Q: What are the target and the starting design, and how do they fit together?

A: The target is a superoxide dismutase from Spirochaetes bacterium GWF1_51_8, and the design is a 63-residue minibinder. All structures and binding effects here come from computation, not measurement.

Q: Here are their sequences.

Target: MKILAISKLLPGVELERLQPFFKSEAEHAWRNYECGIFRELYMIGDRRGAVIILECSDTEEAKAIMGELPLVKEKLIDFDYIPLTPFIPFTSLFGK

Starting design: MEEEEEMSEEEIRKLIQIAAIAFFFFFEEAGMSPEEEEELMEQFEEFVEELIEDIARERRERE

Here is the predicted structure of the unmutated complex.
């Protein structure tokens, strides 16, 4: 299933603290993209943040995957998770 | 001999996008001087080059 992860900077974190981890963060993100776990990655266009579309089984797995990112491990950023379902035409409005 | 897959142009573009998320997440809202921006872009270019080299090496080491 697809899960939407929306990044957030943790309160009180000075942004310069992220800089030592940029390379390692990019390496982890690339590996997840290459293997198909990170399906899509975007910067948010009207505010600070990033959005990642994960392909995994549930939110618990998504948290475990994202928890291995250096910036998350260092408690500099975290993510909010929104499980996604496919867009279903009007027939889904009448099913059940 | 030609041993591994080089990153394609599309893969390099994607890698740059992924790397830039971390950088521009931090720096887009700072009131940086032109000198600070230039130095940051040089650092970004260097680590992108390192990432490309590391990925190419890792692909060579795969079975």
């Amino acid at each position: 299933m697809k899960i939407l992860a929306i990044s957030k900077l943790l309160p009180g974190v000075e942004l310069e603290r992220l800089q030592p981890f940029f390379k390692s963060e990019a390496e982890h993100a690339w590996r997840n993209y290459e293997c198909g776990i990170f399906r899509e990655l975007y910067m948010i266009g009207d505010r600070r943040g990033a959005v990642i579309i994960l392909e995994c089984s549930d939110t618990e797995e998504a948290k475990a995957i994202m928890g291995e990112l250096p910036l998350v491990k260092e408690k500099l950023i975290d993510f909010d998770y929104i499980p996604l379902t496919p867009f279903i035409p009007f027939t889904s409005l009448f099913g059940k | 001999m030609e041993e591994e897959e080089e990153m394609s142009e599309e893969e390099i573009r994607k890698l740059i996008q992924i790397a830039a998320i971390a950088f521009f997440f931090f720096f887009e809202e700072a009131g940086m001087s032109p000198e600070e921006e230039e130095e940051l872009m040089e650092q970004f270019e260097e680590f992108v080059e390192e990432l490309i080299e590391d990925i190419a090496r890792e692909r060579r080491e795969r079975e």

Which parts meet?

A: The binder has two helices joined by a loop. Its first helix lies against the target's Trp30 and Tyr33 and the strand from Leu41 to Met43. The loop's phenylalanines reach the target's Leu15, Leu18, Phe22, Arg48 and Gly49. The second helix forms salt bridges with the target's Lys23, Arg31 and Glu34. This design is the first template, the running best against which each mutant is judged.

Q: What does Lys14→Ile do in the binder's first helix?

A: Predicted binding stays about the same. Isoleucine rests against the target's Trp30 and Tyr33, as lysine does, which suggests that these rings need only a hydrocarbon neighbor here. The template keeps Lys14.

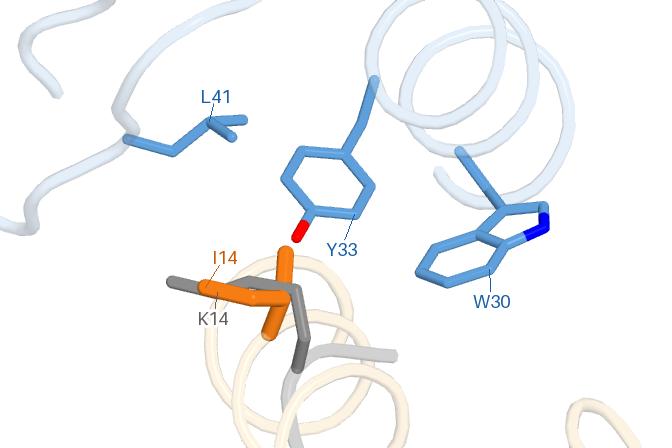
Lys14→Ile beside the target's Trp30, Tyr33 and Leu41, with the old side chain gray, the new one orange and target residues blue. In every panel, a dashed line is a polar contact in that particular model; the text follows the consensus of the predictions, so the two can differ.

Q: And Phe27→Trp, in the loop?

A: The mutant performs on a par with the template in silico. Phenylalanine lies against the target's Phe22, whereas the larger tryptophan only grazes the target's Leu15, Gln19 and Arg48. Neighboring loop residues trade contacts to no net advantage, and Phe27 stays.

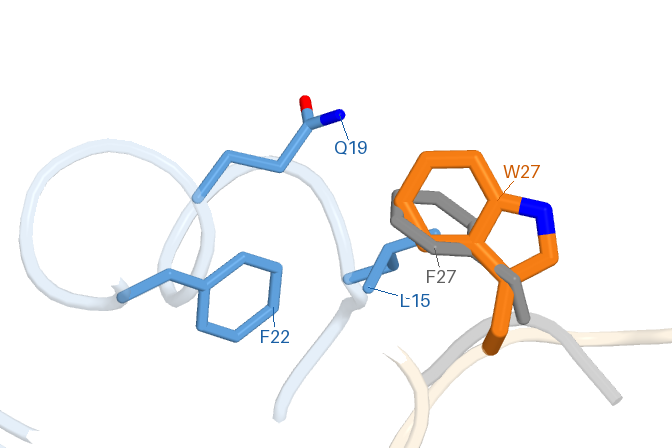
Phe27→Trp with the target's Leu15, Gln19 and Phe22.

Q: What about Arg62→Gln, at the end of the second helix?

A: Little change in binding is predicted. Arginine's salt bridge to the target's Glu34 disappears, and glutamine finds no lasting partner. That bridge seems dispensable, perhaps because the binder's Arg59 also pairs with Glu34. The template is unchanged.

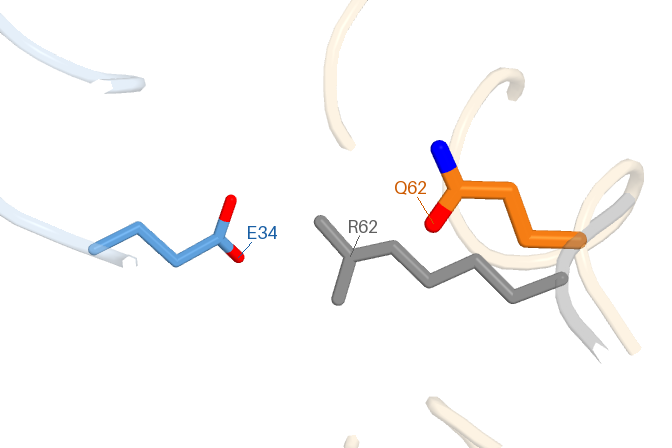
Arg62→Gln with the target's Glu34.

Q: How does Arg59→Met fare, a turn earlier?

A: It is predicted to impair binding. Methionine is long but uncharged, so it cannot reproduce arginine's salt bridge with the target's Glu34. The mutant cannot be placed reliably on the target, which leaves its contacts unknown. Arg59 stays.

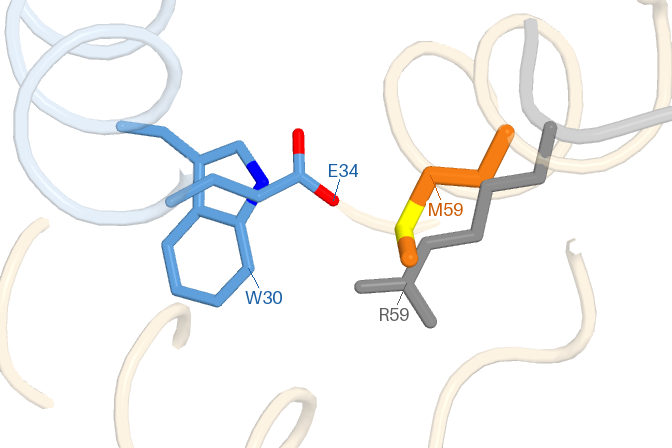
Arg59→Met laid onto the template's pose, with the target's Trp30 and Glu34.

Q: What happens with Glu11→Leu in the first helix?

A: This mutant is expected to be a much weaker binder. Glutamate leans on the target's Trp30 and sits near the like charge of its Glu34, so leucine might seem a natural fit. Yet no dependable binding arrangement emerges, and the contacts do not explain why. Glu11 is retained.

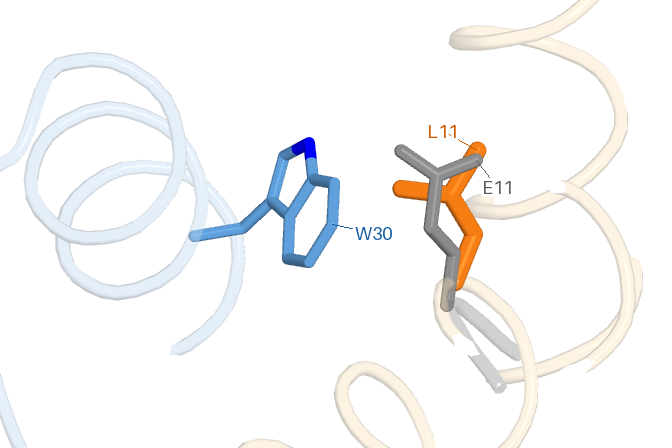
Glu11→Leu with the target's Trp30.

Q: And Arg59→Trp?

A: It underperforms badly in silico, with its position on the target uncertain. Like methionine, tryptophan lacks the charge to pair with the target's Glu34. That shared loss probably matters, and the rigid ring may be harder still to accommodate. The template keeps its arginine.

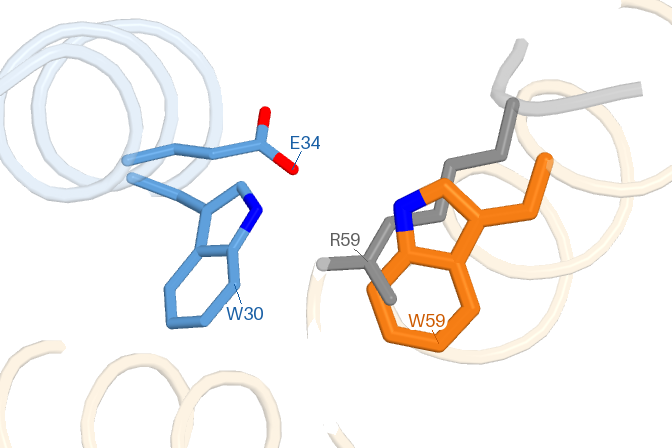
Arg59→Trp laid onto the template's pose, with the target's Trp30 and Glu34.

Q: What does Phe26→Tyr do in the loop?

A: The replacement is predicted to improve binding. The ring still meets the target's Leu15 and Phe22 but exchanges Glu16 for Leu18, a more hydrophobic partner. That seating may account for the gain, since no hydrogen bond appears for the added hydroxyl. This mutant becomes the template.

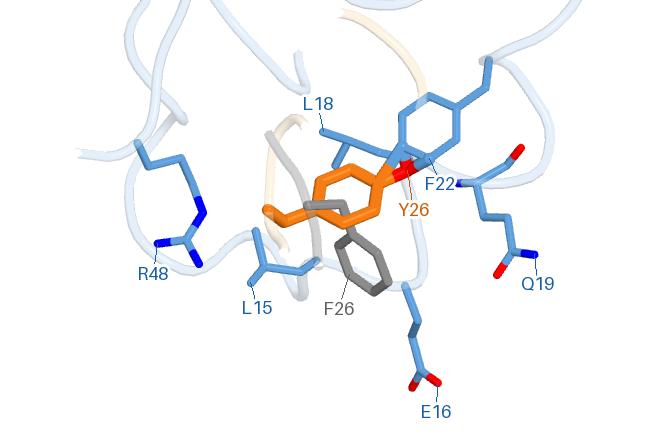
Phe26→Tyr with the target's Leu15, Glu16, Leu18, Gln19, Phe22 and Arg48.

Q: What about Ile21→Val in the first helix?

A: Binding is predicted to diminish. Isoleucine spans the target's Leu41, Tyr42 and Met43, while valine, one carbon smaller, no longer reaches Leu41. This strand appears to reward the fuller hydrophobic side chain, so Ile21 stays.

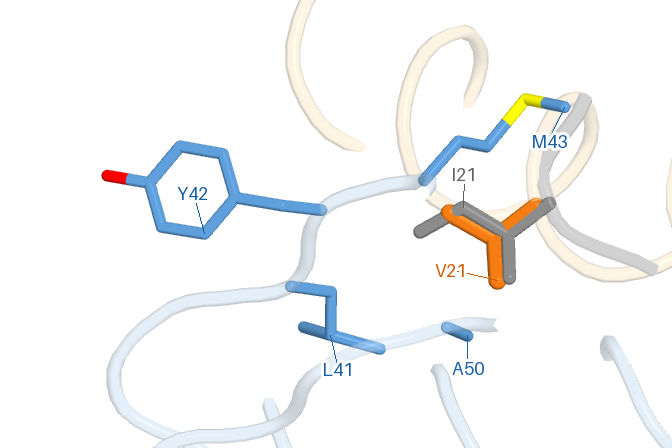
Ile21→Val with the target's Leu41, Tyr42, Met43 and Ala50.

Q: And Leu51→Asp in the second helix?

A: The mutant falls far below the template in silico. Leucine covers the target's Lys23, Ala26 and Glu27, whereas the mutant has no trustworthy placement. Aspartate probably sacrifices that nonpolar cover while bringing a negative charge close to Glu27. Leu51 is kept.

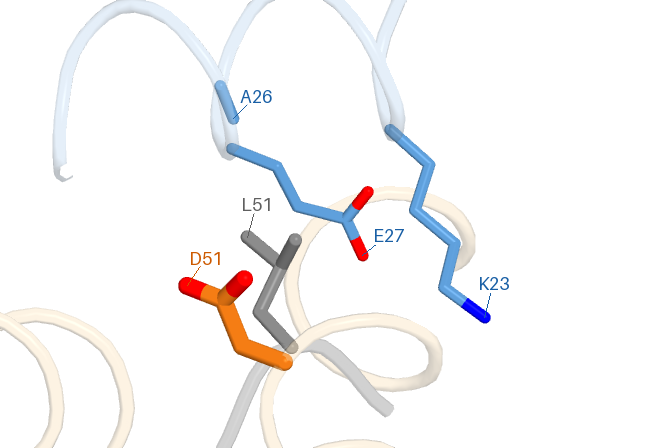
Leu51→Asp laid onto the template's pose, with the target's Lys23, Ala26 and Glu27.

Q: How does Ala22→Thr fare in the first helix?

A: It is expected to bind about as well as the template. Alanine touches the target's Ala26, and threonine extends to its Glu25 too. There seems to be room for a slightly larger side chain but no reward, and Ala22 remains.

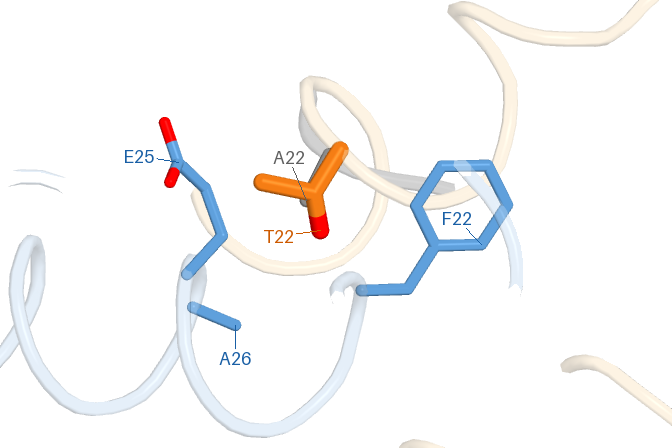
Ala22→Thr with the target's Phe22, Glu25 and Ala26.

Q: What does Phe25→Ala do in the loop?

A: It is predicted to boost binding greatly. Phenylalanine contacts the target's Ser7, Leu9, Leu18, Arg48, Gly49 and Ile77, with a hydrogen bond from its backbone to Arg48. Alanine instead touches the target's Met43 and forms a backbone-to-backbone hydrogen bond with Gly49.

The binder's Tyr26 leaves the target's Leu15 and Phe22 for Leu9 and Gly49, and the binder's Glu28 loses a salt bridge to Arg48. Removing the ring plausibly lets the backbone settle closer while tyrosine takes over the vacated space. This mutant is the new template, carrying Ala25 and Tyr26.

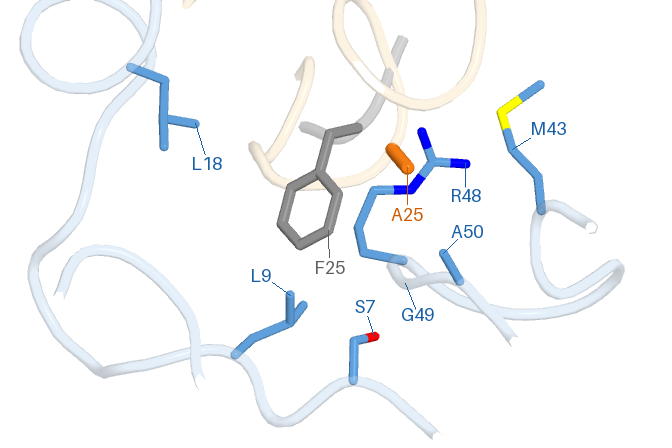
Phe25→Ala with the target's Ser7, Leu9, Leu18, Met43, Arg48, Gly49 and Ala50.

Q: And Phe47→Ile in the second helix?

A: This mutant outperforms the template in silico. Phenylalanine lies across the target's Lys23, Ala26 and Glu27. Isoleucine keeps only Lys23, which the binder's Leu51 now touches as well. The smaller side chain may let the helices fit together more comfortably. Ile47 joins the template.

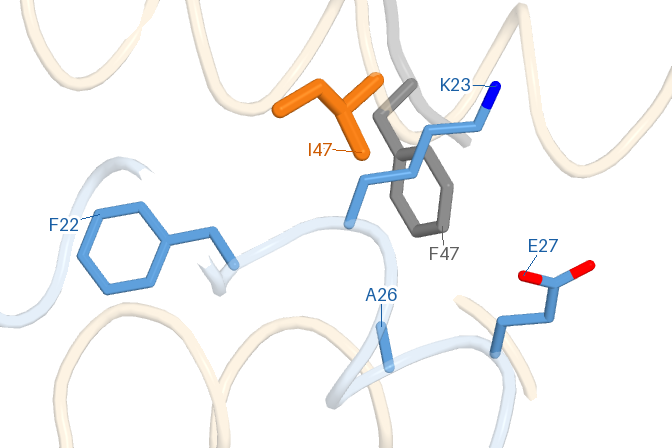
Phe47→Ile with the target's Phe22, Lys23, Ala26 and Glu27.

Q: What about Phe23→Val in the first helix?

A: No real shift in binding is expected. Both side chains meet the target's Phe22, so a ring seems unnecessary. Elsewhere, the binder's Tyr26 gains a hydrogen bond to the target's Ser7 and leaves Ala50, while the binder's Phe27 and Leu40 lose hydrophobic contacts. The template keeps Phe23.

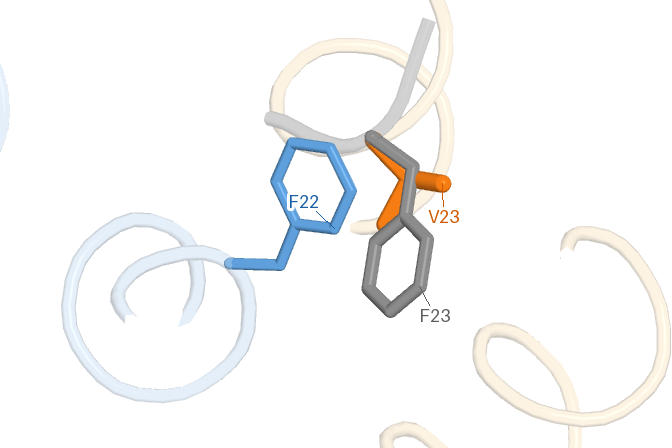
Phe23→Val with the target's Phe22.

Q: What happens with Glu28→Pro in the loop?

A: A weaker binder is expected. Glutamate lies against the target's Arg48, which proline only brushes. The surrounding contacts shift much as they do with Phe23→Val, so the likelier causes are the reduced contact with Arg48 or proline's constraint on the backbone. Glu28 stays.

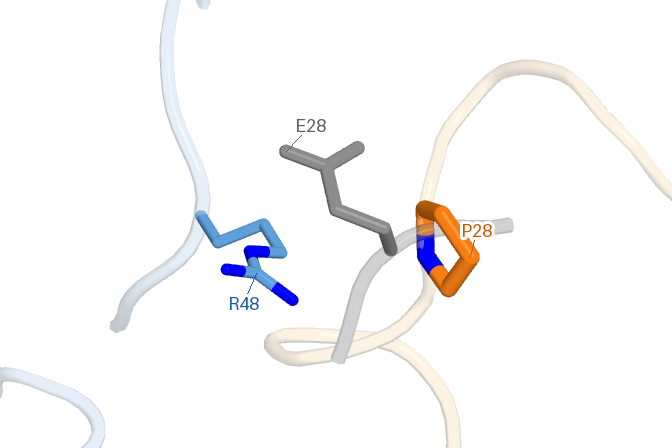
Glu28→Pro with the target's Arg48.

Q: And Ala20→Gly in the first helix?

A: The mutant roughly matches the template in silico. Either residue only skims the target's Met43, so the methyl group seems to add little, although the binder's Ala25 loses its own contact with Met43. Ala20 is retained.

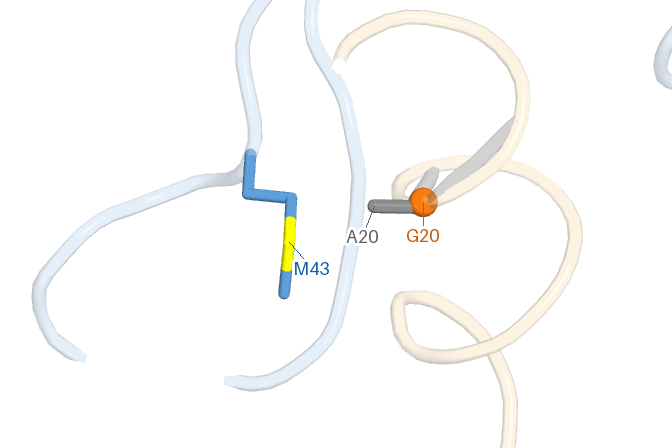
Ala20→Gly with the target's Met43.

Q: How does Glu39→Arg fare in the second helix?

A: Predicted binding is essentially unchanged. Neither side chain makes a persistent contact with the target, which probably explains why reversing the charge matters so little. Glu39 stays.

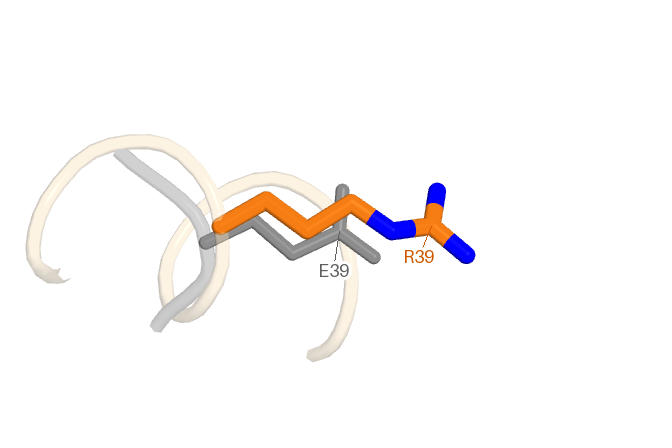
Glu39→Arg, with no target residue close enough to be drawn.

Q: Which design is best overall?

A: The template carrying Phe26→Tyr, Phe25→Ala and Phe47→Ile. It is expected to be a much stronger binder than the starting design, and its interface is predicted with confidence.

Final design: MEEEEEMSEEEIRKLIQIAAIAFFAYFEEAGMSPEEEEELMEQFEEIVEELIEDIARERRERE

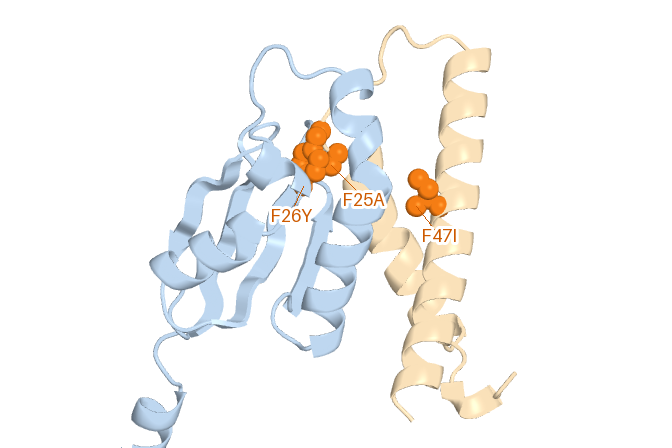
The final complex, with the target pale blue, the binder pale orange and the side chains that differ from the start as orange spheres.

Q: What does this target want from a binder?

A: In the loop, the predictions favor a small residue at binder position 25, with its backbone bonded to the target's Gly49. Beside it they favor tyrosine at 26, which ends up against the target's Leu9, Gly49, Ala50, Leu71 and Ile77.

Along the helices they favor aliphatic side chains of the right size: isoleucine at 21 to reach the target's Leu41, and isoleucine at 47 with leucine at 51 over its Lys23. The binder's Met7, Leu15, Ile18 and Ile55 surround the target's Trp30, though their importance is untested. Among charged binder residues, the predictions favor keeping Arg59 opposite the target's Glu34, Glu28 beside its Arg48, and Glu11.

Binder positions 14, 20, 22, 23, 27, 39 and 62 each tolerate the replacement tried. The predictions argue against phenylalanine at 25 or 47, valine at 21, leucine at 11, proline at 28, aspartate at 51 and uncharged hydrophobic residues at 59.